The target is [ribosomal protein bS18]-alanine N-acetyltransferase from Bacteria candidate phyla.

Target sequence: MLREIIIRPMHIDDLDRVYKLEMKLFPNPWPKSFFENDIRSQDAIAFVVEYQGSIIGYSLSSFVNAGFHITNIAIDKEYQRQGIASTLMQKLENIATENSCHYIYLEVRTNNTAAIDLYKSLGYDILFKRRYYYIDGDDAYVMDKELE

Starting minibinder sequence: MKLTPKELILKIINSNEEEKKKLIDELYELLKKKHDGNIEKVQDEMGDLYLDLIDEVGGDVEKLEKIYSILMRVGRLFMKELKN

Folding the sequences together gives this model.
Amino acid sequence: MLREIIIRPMHIDDLDRVYKLEMKLFPNPWPKSFFENDIRSQDAIAFVVEYQGSIIGYSLSSFVNAGFHITNIAIDKEYQRQGIASTLMQKLENIATENSCHYIYLEVRTNNTAAIDLYKSLGYDILFKRRYYYIDGDDAYVMDKELE
Amino acid sequence: MKLTPKELILKIINSNEEEKKKLIDELYELLKKKHDGNIEKVQDEMGDLYLDLIDEVGGDVEKLEKIYSILMRVGRLFMKELKN
């Protein structure tokens, strides 16, 4: 049930809470320094999702040539399947379009059927597979959506 | 006379945009013929090609980004054909 969520730029003061969520959600969490580097980068867009004063999600993305690359996106388990990820994705797509990107793309575990279904419903297509993309040996699909 | 998919990708990364478009179409047709249009087998081979090319370009980030872009463009050609 989606109510009053706030999507805002990630700030350095958010890092401890974001990293705690990263450790909760992923078996191989990114180092905290990757989040910090993105906050400082001009080519990167980092967001947090707030609900009732709590950070319940985040995204990391960057401009890469004519593309907009979503490198990390997460919603806390208790808030999943409520349209929050879709709302965040639409905001990222708007930013990519406003910055003249030709496409937006991401990698997703081949067995993450829920995320794949979400991305397909948003107009993303599976383009190819990355072998052993994840540190645990899982493959990823590369999915993208062309932007006008 | 004919280049392998790997050799073709290496040629594409060194090409101008007009030549790149022609060579990407050639790569698309080669992979389509090789797998009788089976997109899942093409997607698997493109993954194998990317993994093999990491070794070939020695971690050169700029070249890897170009290879990623080439593979995405080939994938889009397949998806556009499926939607016809």
């Amino acid at each position: 049930m989606l109510r009053e969520i706030i999507i805002r730029p990630m700030h350095i003061d958010d890092l401890d809470r974001v990293y705690k969520l990263e450790m909760k959600l992923f078996p191989n969490p990114w180092p905290k320094s990757f989040f910090e580097n993105d906050i400082r980068s001009q080519d990167a867009i980092a967001f947090v999702v707030e609900y009732q004063g709590s950070i319940i999600g985040y995204s990391l993305s960057s401009f890469v040539n004519a593309g907009f690359h979503i490198t990390n996106i997460a919603i806390d388990k208790e808030y999943q399947r409520q349209g929050i990820a879709s709302t965040l994705m639409q905001k990222l797509e708007n930013i990519a379009t406003e910055n003249s990107c030709h496409y937006i793309y991401l990698e997703v575990r081949t067995n993450n059927t829920a995320a794949i279904d979400l991305y397909k419903s948003l107009g993303y297509d599976i383009l190819f597979k990355r072998r052993y993309y994840y540190i645990d040996g899982d493959d990823a699909y590369v999915m993208d959506k062309e932007l006008e | 006379m004919k280049l392998t998919p790997k050799e073709l990708i290496l040629k594409i990364i060194n090409s101008n945009e007009e030549e790149k478009k022609k060579l990407i179409d050639e790569l698309y047709e080669l992979l389509k013929k090789k797998h009788d249009g089976n997109i899942e087998k093409v997607q698997d081979e493109m993954g194998d090609l990317y993994l093999d090319l990491i070794d070939e370009v020695g971690g050169d980030v700029e070249k890897l980004e170009k290879i990623y872009s080439i593979l995405m463009r080939v994938g889009r050609l397949f998806m556009k054909e499926l939607k016809n």

All structures and effects on binding described here are computed predictions, not laboratory measurements.

## Trial 1: M46I

What does M46I do in the binder's helix 3?

Result: The change is expected to reduce affinity relative to the starting design, which is the reference until something betters it. Isoleucine touches target F128 as methionine does, and binder D44 gains a salt bridge to target R131. However, binder L51 loses target Y132, and binder M72 loses F128. A side chain that branches near the backbone may disturb how its neighbours settle.

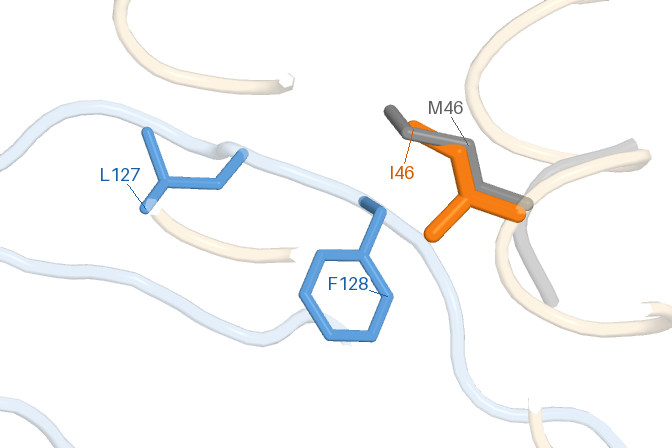
M46I beside target L127 and F128, with the old side chain gray, the new one orange and target residues blue. Here and below, any dashes link polar atoms that lie close in one sampled model; only those that persist from model to model count as bonds in the text.

## Trial 2: E65Q

What happens with E65Q, which removes a negative charge from the binder's helix 4?

Result: Predicted affinity stays about the same, and the reference is kept. Glutamate rests against target V64, whereas glutamine only grazes it. Valine offers no partner for a charge, which may be why neutralizing this position matters little.

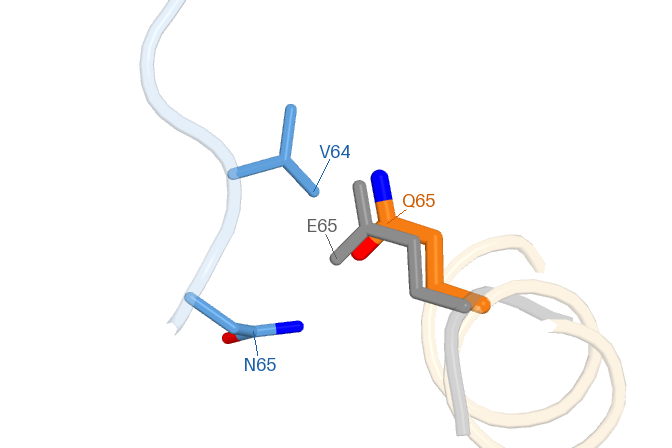
E65Q near target V64 and N65.

## Trial 3: R76K

How does R76K, one positive side chain for another in the binder's helix 4, fare?

Result: It is expected to reduce affinity, so it is dropped. Lysine keeps arginine's salt bridge to target D144 and its contacts with target L127 and E146, but misses target Y103. Binder K80 also loses its salt bridge to E146, and binder M72 loses target F128. Charge alone seems insufficient, and arginine's broad, flat tip may fit better.

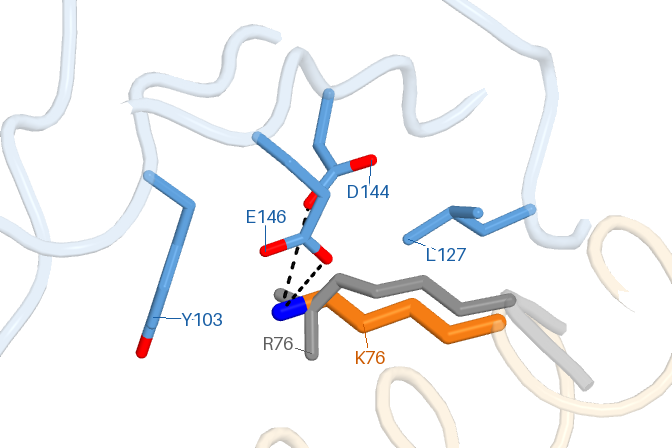
R76K among target Y103, L127, D144 and E146.

## Trial 4: M72I

What follows from M72I in the binder's helix 4?

Result: This change is expected to reduce affinity sharply and is discarded. Methionine lies against target Y103, Y105, L127, F128 and V142, while the shorter isoleucine no longer reaches F128 or V142. Binder Y68 loses its hydrogen bond to target R130, although binder R76 gains a salt bridge to target E146. Spanning this hydrophobic patch probably takes a long, flexible side chain.

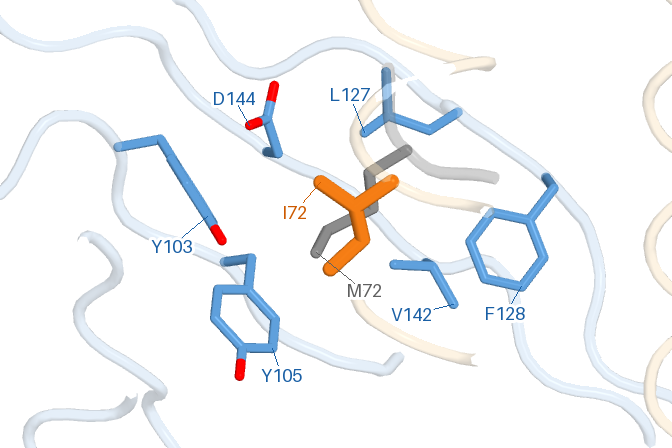
M72I with target Y103, Y105, L127, F128, V142 and D144.

## Trial 5: L71I

What does L71I, which moves a side-chain branch in the binder's helix 4, do?

Result: The swap is expected to reduce affinity, and leucine stays. Both residues touch target F128, but with isoleucine, binder M72 loses that ring and binder G47 loses its backbone hydrogen bond to target K129. A new salt bridge between binder D44 and target R131 accompanies these losses. The fit around F128 appears sensitive to shape, even at equal size.

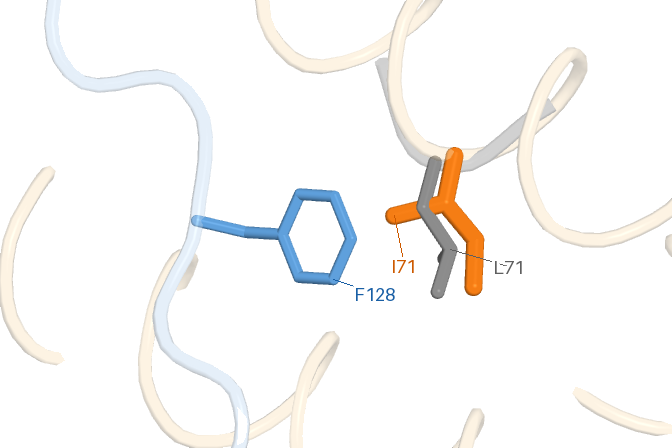
L71I next to target F128.

## Trial 6: Y68W

How does the binder respond to Y68W in helix 4?

Result: A large reduction in affinity is expected, so the reference stands. Tryptophan retains tyrosine's contacts with target Y105, F128, R130 and V142, but not its hydrogen bonds to E107 and R130. Binder M72 picks up target D144. In helix 3, binder Q43 and G47 lose their backbone hydrogen bonds to target K129, and binder Y50 loses R130. Beyond lacking a hydroxyl, the larger ring may push helix 3 out of position.

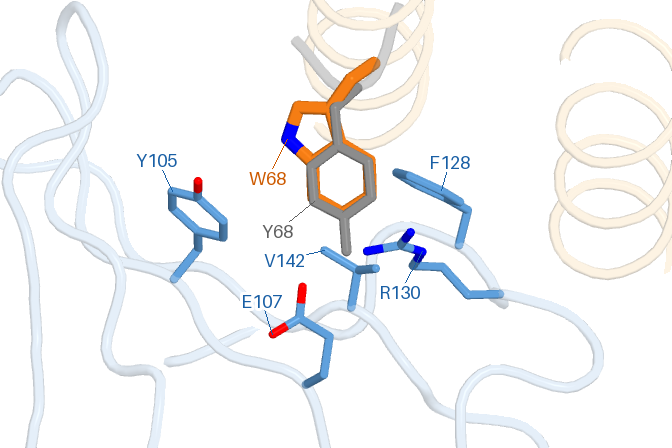
Y68W among target Y105, E107, F128, R130 and V142.

## Trial 7: K83N

What is the effect of K83N, near the end of the binder's helix 4?

Result: The change is expected to leave affinity roughly where it is and is not kept. Lysine's salt bridge to target D125 disappears, and asparagine finds no lasting partner. Binder M72 gains target D144, while binder R76 loses target Y103. A salt bridge near a chain end may contribute little because water competes for both charges.

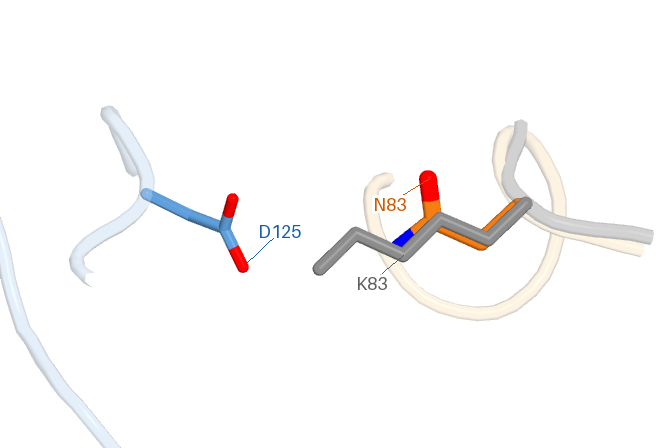
K83N near target D125.

## Trial 8: M46K

What happens when M46K places a charge in the binder's helix 3?

Result: It is expected to reduce affinity greatly and is rejected. Methionine touches target F128, but with lysine no reliable bound arrangement emerges, so there are no new contacts to compare. One plausible cause is the cost of burying a charge in a hydrophobic space.

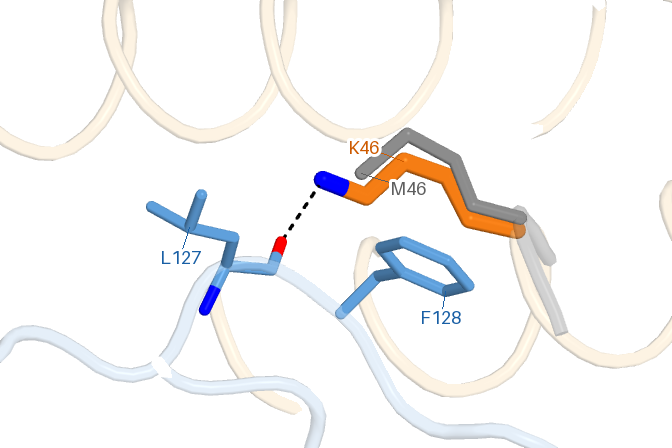
M46K beside target L127 and F128.

## Trial 9: E65K

What does reversing a charge in the binder's helix 4 with E65K do?

Result: Little difference in affinity is expected, and glutamate remains. Lysine leans on target V64 just as glutamate does. Negative, neutral and positive residues all fare alike here, suggesting that charge at this position is unimportant.

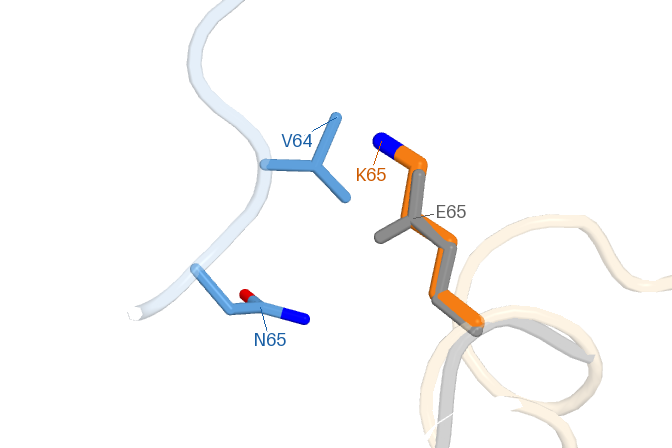
E65K near target V64 and N65.

## Trial 10: G75L

What comes of G75L, which adds a side chain to the binder's helix 4?

Result: Affinity is expected to fall steeply, so glycine stays. Glycine only brushes target L127, and the leucine variant cannot be placed on the target with any confidence. What looks like a gap to fill may be clearance that lets the helix approach, though no modelled contacts confirm this.

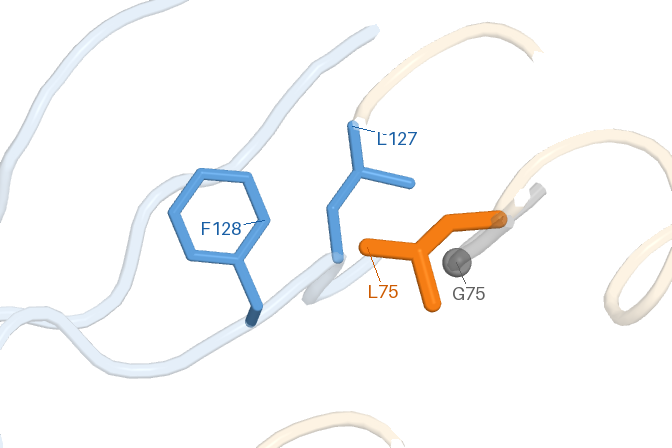
G75L facing target L127 and F128.

## Trial 11: M46Y

How does an aromatic ring in the binder's helix 3, introduced by M46Y, fare?

Result: This is expected to reduce affinity severely and is set aside. Methionine's contact with target F128 has no dependable counterpart, because the complex is too uncertain to interpret. With isoleucine, lysine and tyrosine all falling short, the site probably suits a side chain that is slender, flexible and nonpolar at once.

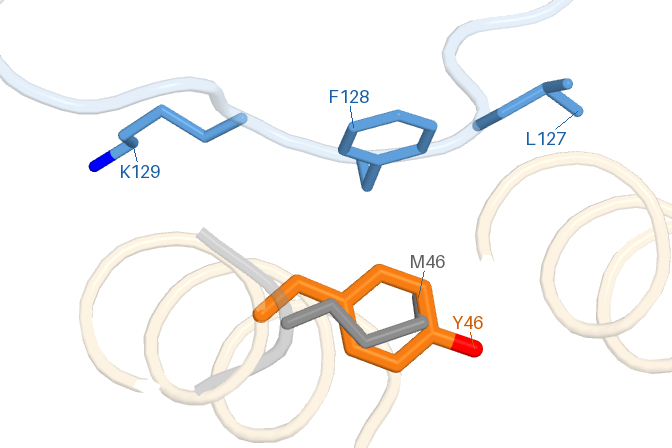
M46Y with target L127, F128 and K129.

## Trial 12: Q43W

What does Q43W do in the binder's helix 3?

Result: The change is expected to enhance affinity, and this design becomes the reference. Glutamine touches target L127 and F128, hydrogen-bonds to the backbone of I126, and makes a backbone-to-backbone bond with K129. Tryptophan gives up those bonds but forms one to the L127 backbone, and lies against target I126, F128 and Y141. Its broad ring likely buries more hydrophobic surface while still satisfying a polar group on the strand.

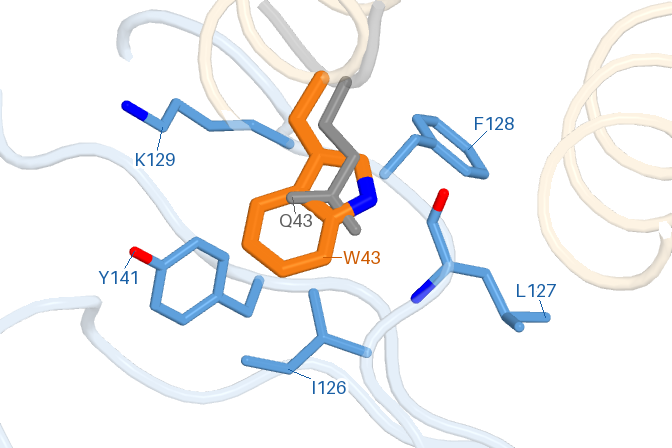
Q43W among target I126, L127, F128, K129 and Y141.

## Trial 13: M79V

With W43 in place, what does M79V do in the binder's helix 4?

Result: It is expected to enhance affinity and is carried into the new reference. Valine touches target D125, as methionine does. Nearby, binder R76 gains a salt bridge to target E146 and loses contact with target Y103. The smaller residue may give the arginine room to engage the acidic patch, but the contacts do not establish the cause.

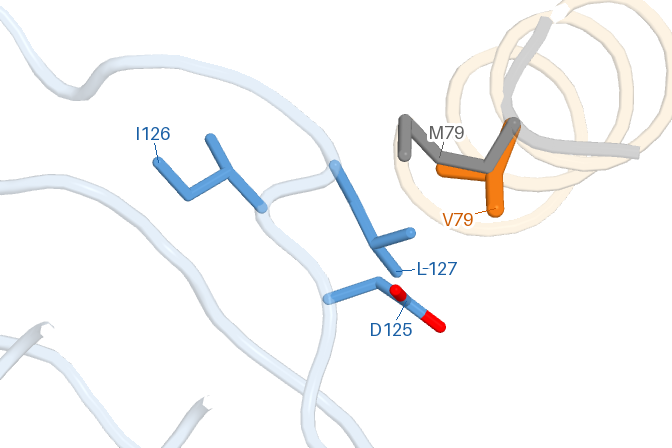
M79V beside target D125, I126 and L127.

## Trial 14: N14E

What is the effect of N14E in the binder's helix 1?

Result: Predicted affinity is essentially unchanged, so the reference is retained. Neither asparagine nor glutamate makes lasting contact with the target. The added charge probably sits too far from the interface to matter.

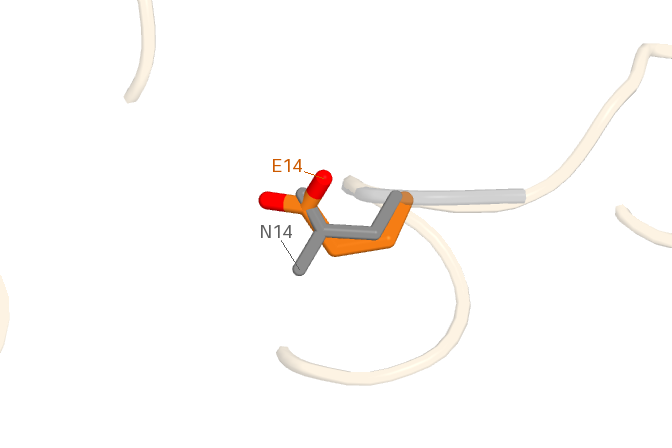
N14E, with no target residue close enough to be drawn.

## Trial 15: Y68S

What happens when Y68S shrinks a side chain in the binder's helix 4?

Result: The smaller residue is expected to reduce affinity and is not adopted. Serine hydrogen-bonds to target R130, but loses tyrosine's bond to E107 and its packing against Y105, F128, R130 and V142. Binder M72 gains contact with V142. Taken with Y68W, this suggests that the site needs both a ring of suitable size and a well-placed hydroxyl.

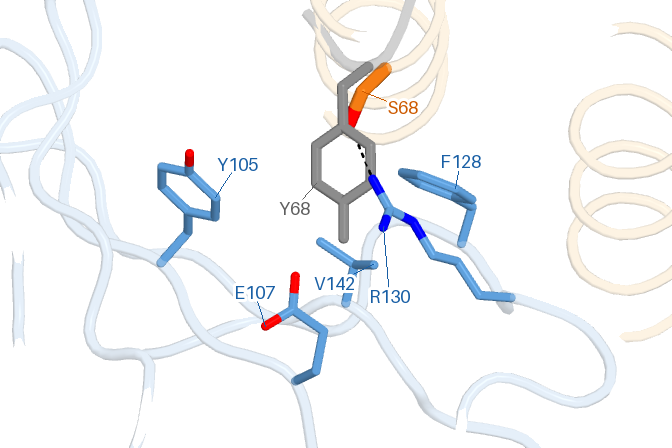
Y68S among target Y105, E107, F128, R130 and V142.

## Trial 16: K83N

How does K83N in helix 4 fare in a binder that now carries Q43W+M79V?

Result: Again, affinity is expected to stay about level, and lysine is kept. The salt bridge to target D125 is lost, with asparagine making no stable contact, while binder R76 gains a hydrogen bond to the backbone of target D144. The lysine's salt bridge appears dispensable in both backgrounds.

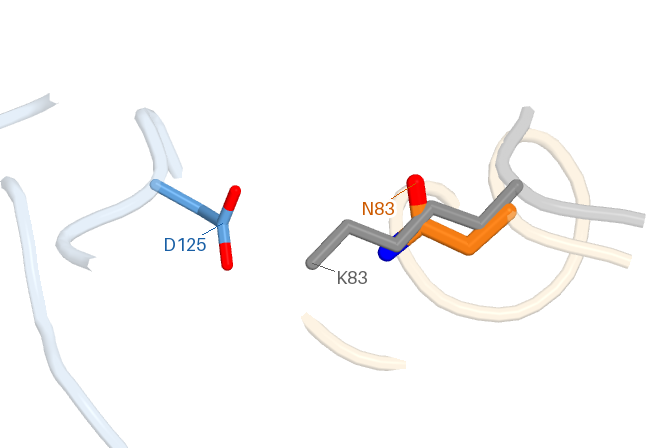
K83N near target D125.

## The final design

The best design overall carries Q43W+M79V. It is expected to enhance affinity over the starting design, and its interface is predicted with confidence.

Final sequence: MKLTPKELILKIINSNEEEKKKLIDELYELLKKKHDGNIEKVWDEMGDLYLDLIDEVGGDVEKLEKIYSILMRVGRLFVKELKN

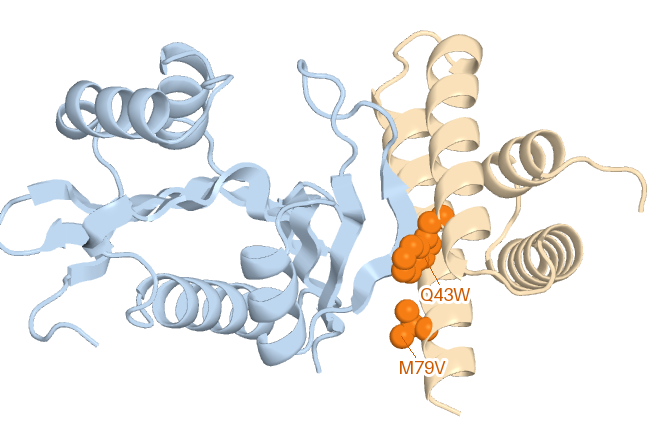
The final complex, with the target pale blue, the binder pale orange and the side chains that differ from the start as orange spheres.

## What this target wants

The predictions favor a binder that lays helices 3 and 4 against the target's strands, centred on F128. Binder W43, M46, Y68, L71 and M72 all touch that ring, and their shapes matter. Position 43 favors a broad aromatic residue that can also bond to the target backbone. Positions 46 and 72 favor flexible methionine, 71 favors leucine, and 68 favors tyrosine, whose hydroxyl can engage target E107 and R130.

Further along helix 4, the predictions favor glycine at 75, compact valine at 79, and arginine at 76, which pairs with target D125, D144 and E146. In helix 3, binder D44 and D48 pair with target K129 and R131, and G47 bonds to the K129 backbone, though these positions are not varied here. Binder positions 14, 65 and 83 tolerate the substitutions tried.

The changes to avoid are isoleucine at 46, 71 or 72, lysine at 46 or 76, tyrosine at 46, leucine at 75, and tryptophan or serine at 68. Around target F128, even a chemically conservative swap can reduce predicted affinity.